# A nanobody against a Sinomonas helicase-associated domain-containing protein

A single loop glycine stood out in the binding site, touched by three nanobody residues, two of which hydrogen-bonded to its backbone. It belonged to the target, a helicase-associated domain-containing protein from Sinomonas, possibly represented here by just one domain.

Target sequence: MDEFMRRVLSRQITDISDAPQANDDAFLASVEGLRNFLSAKGRAPEAFCPDSEEALMGRWLELQKGHARSGTLCEQRRSVLEEILGPDWSIA

Starting nanobody: QVQLVESGGSLVQPGGSLRLSCAASGRPVSSLVTGWFRQAPGKEREFVAAIFGRRGLTNYADSAKGRFTLSRDNTKNTVYLQMNSLKPDDTAVYYCAAGSNSLRIREASGYDYWGQGTQVTVSS

The predicted pose of the binder on its target:
């Protein structure tokens, strides 16, 4: 088995391993909350407001914008957010 | 660059129906936020409805809920506003607008591209 095949098998095992599924589930749950908020309110949630649930969602979104700007948001997560928010969501 | 052309505005009687079209060019409507605004004579431009996201999520002004329906045809790159149970208060120029994100769907300032408008008149 050559080095190429060894690397392919290693990547498949790593991709199958216990990656942090709880983190992916939490991210997708936050995205669903954002989707519902946008549909109901027609605007992004505000990070500084009296409603504590909205404020948490708004701060979470600001963190995602920061990660996108600094290049630390993985492509899978960027694609999911772009699907809802459009391509220029992190610049605004 | 995105261009928007509205059509379908007409004179209708109260209780009537009308379908407005907004044909987009330059970018797929599935990647845009598309909104409808209206402006009656002497009044400020106001939000009517918007469609956004790849799933075609919608948001409606209270005045439109239950009477107006947005839809999107990606193959024709066109957004439709079906208006039912029209009232004289719906008389306005209707504008199609498009933007690149859904952060401020109900605000005109959230949209970068605007059509020329189409006149809807509801009178007995």

All structures and binding outcomes described here were predicted by computation, and none was measured. Residues were numbered sequentially along each chain, without an antibody scheme.

The nanobody's CDR2 loop lay against the target helices bearing Arg35, Leu38 and Glu83. Its CDR3 loop followed the target backbone at Gly42, Ala44 and Leu85 and reached Asp88. Each trial made replacements in the template, the best nanobody so far.

## The faces around target Leu38 and Gly42

Trial 1 put tryptophan in place of Phe52, glutamate in place of Gly53 and histidine in place of Arg55. The original residues had, respectively, rested on target Leu38, grazed Glu83 and Ile84, and lain against Arg35. Engineered into the template, the replacements greatly loosened predicted binding. No reliable pose emerged to show which was responsible.

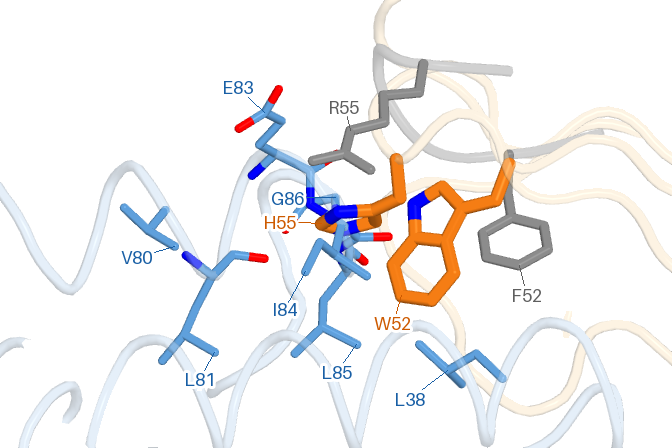
Histidine in place of Arg55 and tryptophan in place of Phe52 are overlaid on the template's pose near target Leu38 and Glu83, with old side chains gray, new ones orange and target residues blue. These views use one predicted model apiece and draw its polar contacts as dashes; a bond that most other predictions lack is treated as absent in the text.

Trial 2 tested leucine in place of Phe52, the partner of target Leu38, and asparagine in place of Ile105, which touched target Gly42 and shared a backbone hydrogen bond with it. The computed change in binding was a large decrease. The nanobody could not be placed confidently, perhaps because both positions had lost nonpolar surface.

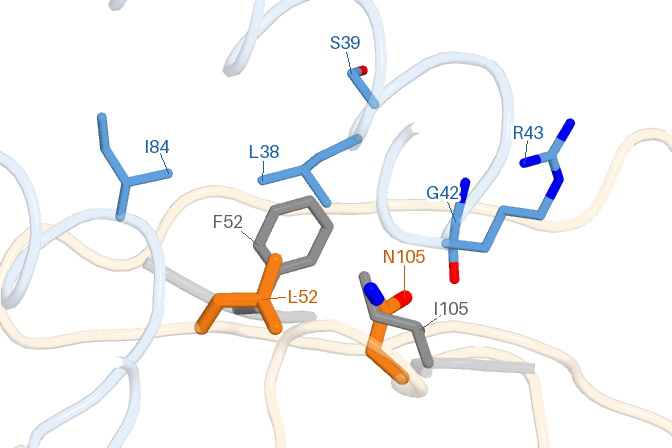
Asparagine in place of Ile105 and leucine in place of Phe52 appear with target Leu38 and Gly42.

Trial 3 combined leucine in place of Gly53, glutamine in place of Asn101 and tryptophan in place of Ile105. The first two had only skimmed the target between Glu83 and Trp89, while the isoleucine had held Gly42. According to the model, binding decreased sharply. The pose was uncertain, although three larger side chains could have caused crowding.

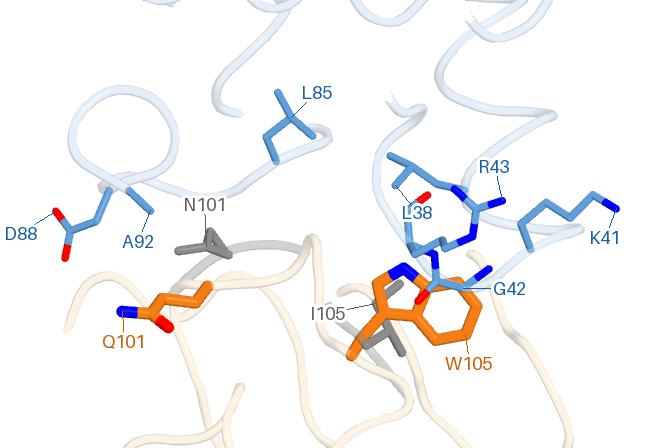
Tryptophan in place of Ile105 and glutamine in place of Asn101 are overlaid on the template's pose near target Gly42 and Asp88.

Trial 4 introduced isoleucine in place of Phe52, phenylalanine in place of Asn101 and lysine in place of Arg106. These positions had met target Leu38, the fringe of the Asp88 loop and the Gly42 backbone. The variant was predicted to be a much weaker binder than the template, and it gave no dependable contacts to explain why.

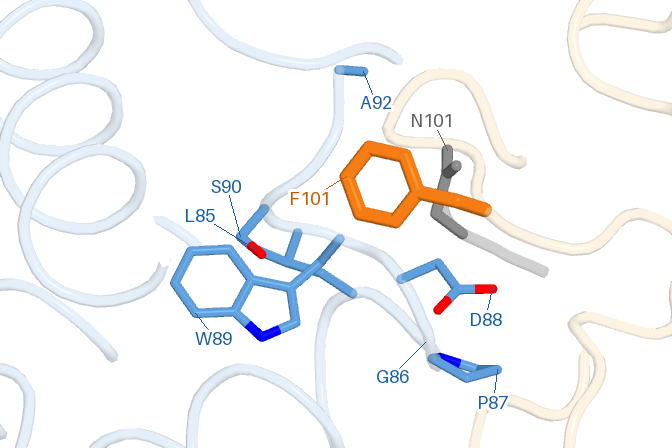
Phenylalanine in place of Asn101 appears with target Leu85, Asp88 and Trp89.

## The target backbone at Ala44, Ile84 and Leu85

Trial 5 put phenylalanine in place of Ser100, threonine in place of Ser102 and tyrosine in place of Leu103. The serines had hydrogen-bonded to target Asp88 and to the Ile84 and Leu85 backbone, respectively, and the leucine had bonded to Ala44 and leaned on Lys65. Together, the replacements severely impaired modelled binding. No convincing pose remained, possibly because the added bulk kept the backbones apart.

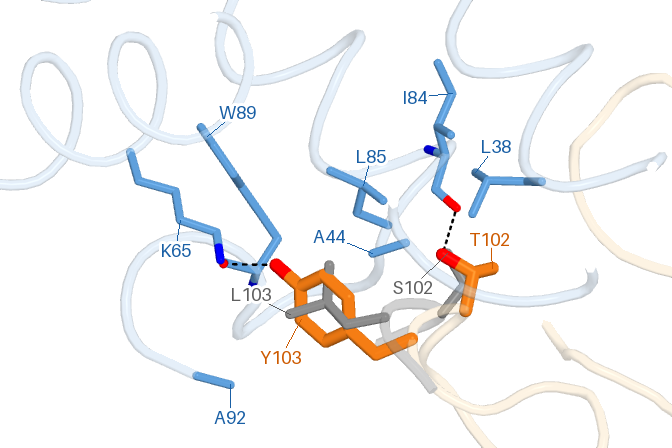
Tyrosine in place of Leu103 and threonine in place of Ser102 appear with target Ala44, Lys65 and Leu85.

Trial 6 modified the template with tryptophan in place of Phe52 and arginine in place of Ile105, the partners of target Leu38 and Gly42. Predicted affinity fell steeply. The arrangement of the complex was unresolved, so a poor fit of the larger side chains was only a conjecture.

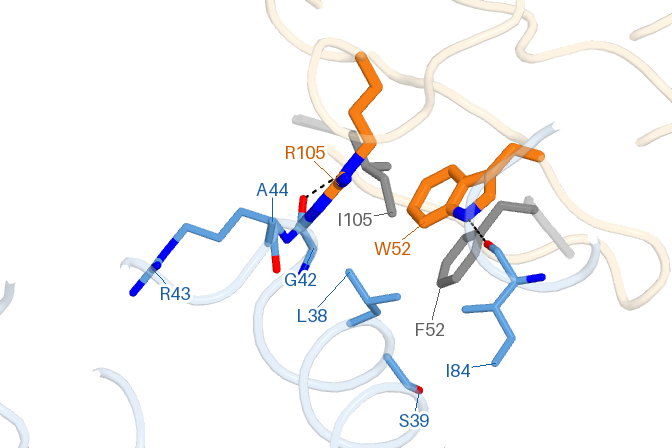
Arginine in place of Ile105 and tryptophan in place of Phe52 appear with target Leu38, Gly42 and Arg43.

Trial 7 used histidine in place of Arg55, lysine in place of Asn101 and glycine in place of Ser102. The originals had lain against target Arg35, brushed the Asp88 loop and bonded to Ile84 and Leu85. In the template, these changes greatly loosened computed binding. No trustworthy pose resulted, and glycine's flexibility was just one possible cause.

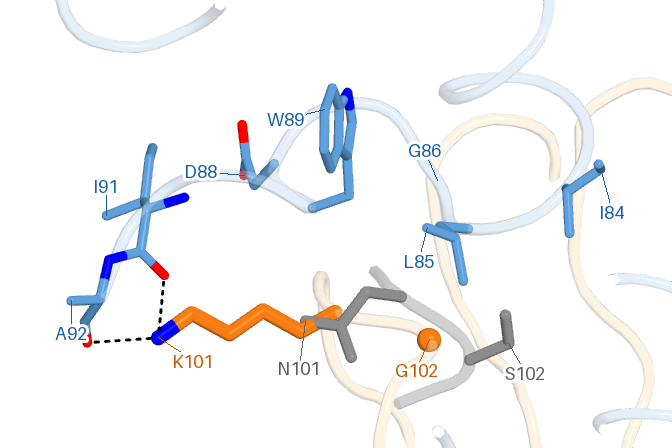
Lysine in place of Asn101 and glycine in place of Ser102 appear with target Ile84, Leu85 and Asp88.

## Around target Arg35, Glu83 and Asp88

Trial 8 put glutamate in place of Arg54, aspartate in place of Leu57 and arginine in place of Ser102. These had contacted target Glu83, Arg35, and Ile84 with Leu85, respectively. The predicted effect was a large decrease in binding. Although the pose was unreliable, an acid near target Glu83 might have been repelled.

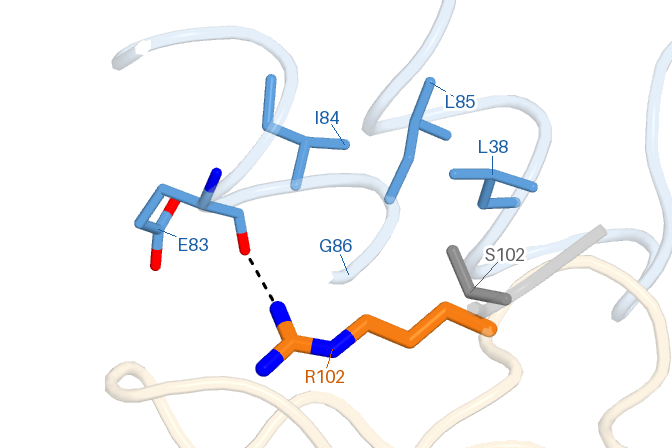
Arginine in place of Ser102 appears with target Glu83, Ile84 and Leu85.

Trial 9 paired arginine in place of Phe52, which covered target Leu38, with valine in place of Asn101, which grazed the Asp88 loop. In the model, binding decreased greatly. No firm pose was found, but a charge would plausibly be a poor partner for nonpolar leucine.

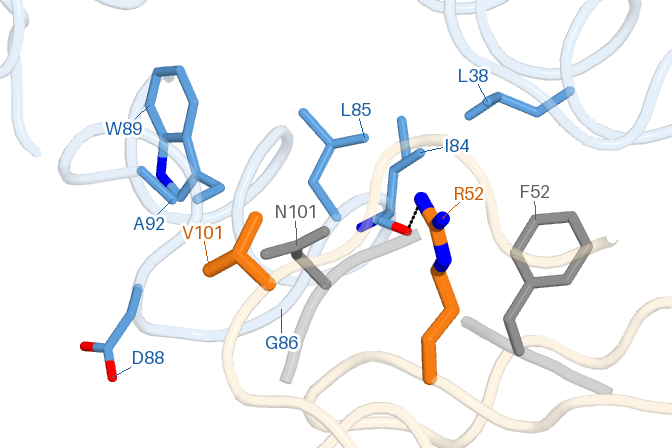
Valine in place of Asn101 and arginine in place of Phe52 appear with target Leu38 and Asp88.

Trial 10 combined threonine in place of Ser31, glutamate in place of Arg55 and arginine in place of Ser100. The old residues had brushed target Pro87, pressed against the like-charged Arg35 and hydrogen-bonded to Asp88. Set against the template, the variant was a stronger predicted binder, and all three replacements were carried forward.

Glu55 formed a salt bridge with target Arg35, turning a likely repulsion into an attraction. Arg100 made both a salt bridge and a backbone hydrogen bond with target Asp88, whereas Thr31 still scarcely reached Pro87. The two charge pairs were the likeliest explanation, although neither was tested alone.

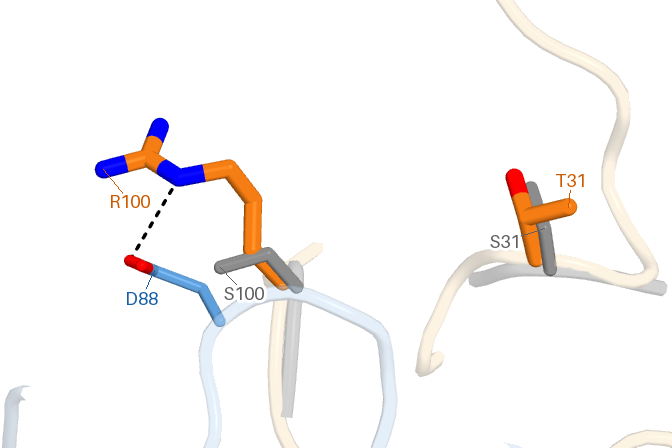
Arginine in place of Ser100 and threonine in place of Ser31 appear with target Asp88.

Trial 11 introduced arginine in place of Phe52, asparagine in place of Arg54 and methionine in place of Asn101. Their target contacts had been Leu38, Glu83 and, faintly, the stretch from Leu85 to Ala92. The set badly impaired expected binding. The complex had no confident pose, suggesting that the template's new charges could not offset these changes.

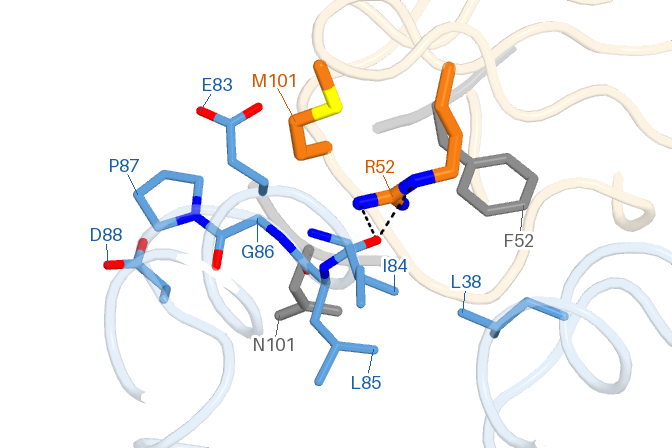
Arginine in place of Phe52 and methionine in place of Asn101 appear with target Leu38, Leu85 and Asp88.

## The nonpolar surface at target Leu38 and Leu85

Trial 12 put histidine in place of Thr31, at the edge of target Pro87, and leucine in place of Phe52, which lay on Leu38. Modelled affinity fell sharply. His31 remained peripheral, but Leu52 only grazed target Leu38 and Ile84. Binder Glu55 came near the like-charged target Glu83, Leu103 left target Lys65, and Arg106 lost its hydrogen bond to target Gly42. Poorer packing at position 52 may have unsettled the wider interface.

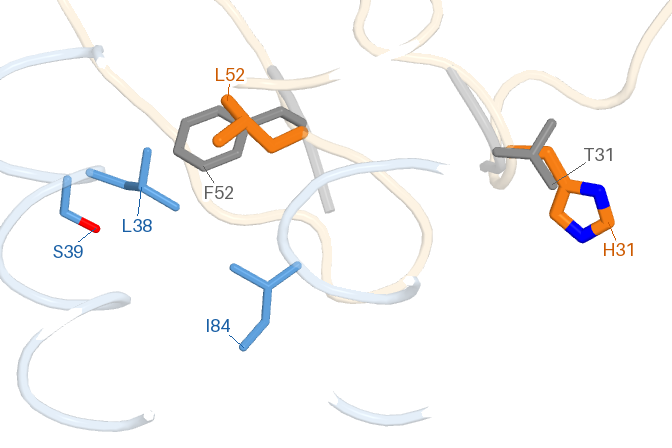
Leucine in place of Phe52 and histidine in place of Thr31 appear with target Leu38, Ser39 and Ile84.

Trial 13 tested histidine in place of Arg54 and tryptophan in place of Ser102, both hydrogen-bonded to the target backbone between Glu83 and Leu85. Built into the template, the pair greatly loosened predicted binding. Trp102 spread across target residues 83 to 86, but the hydrogen bonds to Glu83 and Ile84 disappeared, as did binder Leu103's contact with target Lys65. The large ring probably displaced its neighbours.

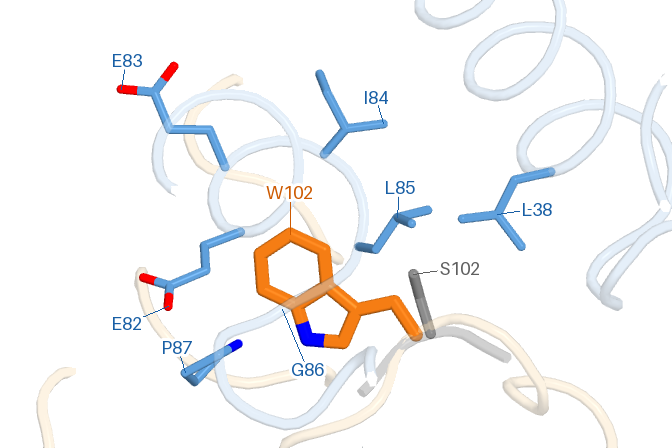
Tryptophan in place of Ser102 appears with target Glu83, Ile84, Leu85 and Gly86.

Trial 14 used alanine in place of Ser102, bonded to target Ile84 and Leu85, and valine in place of Ile105, bonded to Gly42. The computed change in binding was an increase, and both replacements entered the template.

Ala102 gave up the bond to target Ile84 but kept the backbone bond to Leu85 and now nestled against that residue. Val105 preserved the isoleucine's contacts. Elsewhere, binder Glu55 gained packing against target Arg35, and Arg106 lost its bond to target Gly42. A small nonpolar side chain may have suited Leu85, though the two replacements could not be separated.

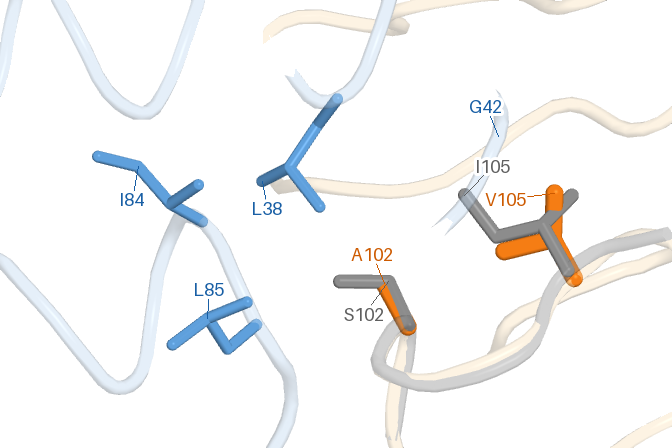
Alanine in place of Ser102 and valine in place of Ile105 appear with target Gly42, Ile84 and Leu85.

## Target Pro87 and its surroundings

Trial 15 put serine in place of Arg27, alanine in place of Val33 and serine in place of Asp112. The arginine had lightly touched target Pro87, and the others had no persistent contact. According to the model, binding increased, and all three were retained. None of the new residues steadily touched the target, although binder Arg100 now rested on target Pro87 and Glu55 lost its packing against target Arg35. The contacts did not clearly explain the gain.

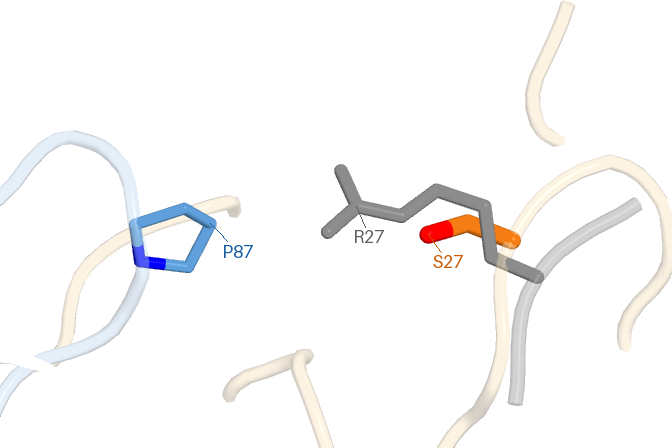
Serine in place of Arg27 appears with target Pro87.

Trial 16 paired leucine in place of Phe52, on target Leu38, with phenylalanine in place of Leu103, which held Ala44 and Lys65. The variant was predicted to be a far weaker binder than the template. Yet Leu52 still met target Leu38, and Phe103 kept the earlier contacts while reaching target Leu85, Trp89 and Ala92. The contacts left the loss unexplained, though it matched the other trials that removed Phe52.

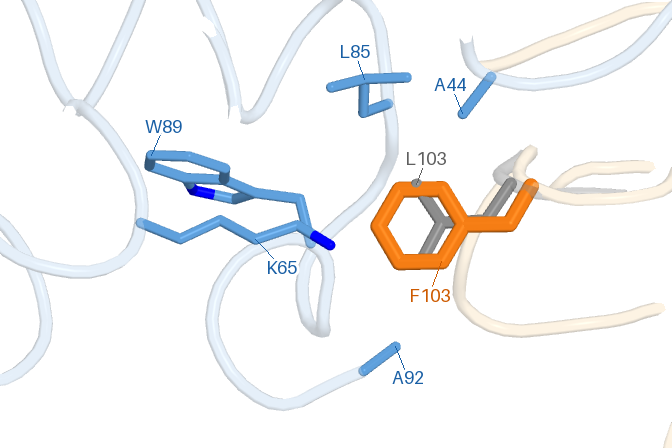
Phenylalanine in place of Leu103 appears with target Ala44, Lys65 and Trp89.

Trial 17 introduced histidine in place of Gly53, which skimmed target Glu83 and Ile84, and asparagine in place of Val105, on Gly42. Predicted affinity fell steeply. His53 pressed against target Leu85 and Gly86, binder Glu55 acquired contacts with target Glu83 and Ile84, and Asn105 kept the valine's contacts. Bulk at position 53 may have shifted CDR2, or a polar residue may have been unsuitable at 105.

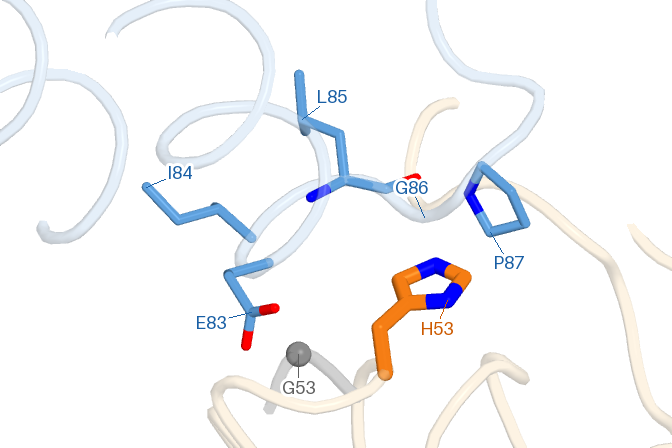
Histidine in place of Gly53 appears with target Glu83, Leu85 and Gly86.

## The interface as a whole

The best design came from trial 15 and was predicted to bind far better than the starting nanobody. It carried Ser27, Thr31, Ala33, Glu55, Arg100, Ala102, Val105 and Ser112.

Final nanobody: QVQLVESGGSLVQPGGSLRLSCAASGSPVSTLATGWFRQAPGKEREFVAAIFGREGLTNYADSAKGRFTLSRDNTKNTVYLQMNSLKPDDTAVYYCAAGRNALRVREASGYSYWGQGTQVTVSS

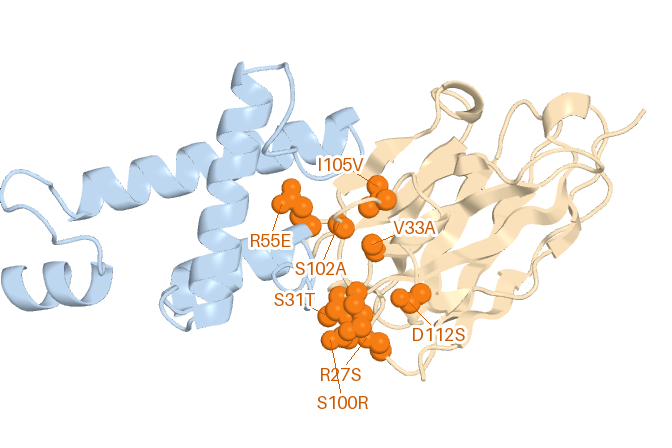
The final complex is shown with the target pale blue, the nanobody pale orange and side chains that differ from the start as orange spheres.

The predictions favored complementary charges, with glutamate at binder position 55 facing target Arg35 and arginine at 100 facing target Asp88. They also favored aliphatic residues where CDR3 paired with the target backbone: alanine at 102 on Leu85, leucine at 103 on Ala44 and valine at 105 on Gly42. In CDR2, the preferred design kept aromatic Phe52 on target Leu38 and glycine at 53, supported by Arg54, Leu57 and Asn59.

The combinations to avoid were those that replaced binder Phe52, Gly53, Arg54 or Asn101, enlarged 102 or 103, or made 105 polar or bulky. Because every trial changed several residues, these predicted preferences were firmer for the combinations than for any single position.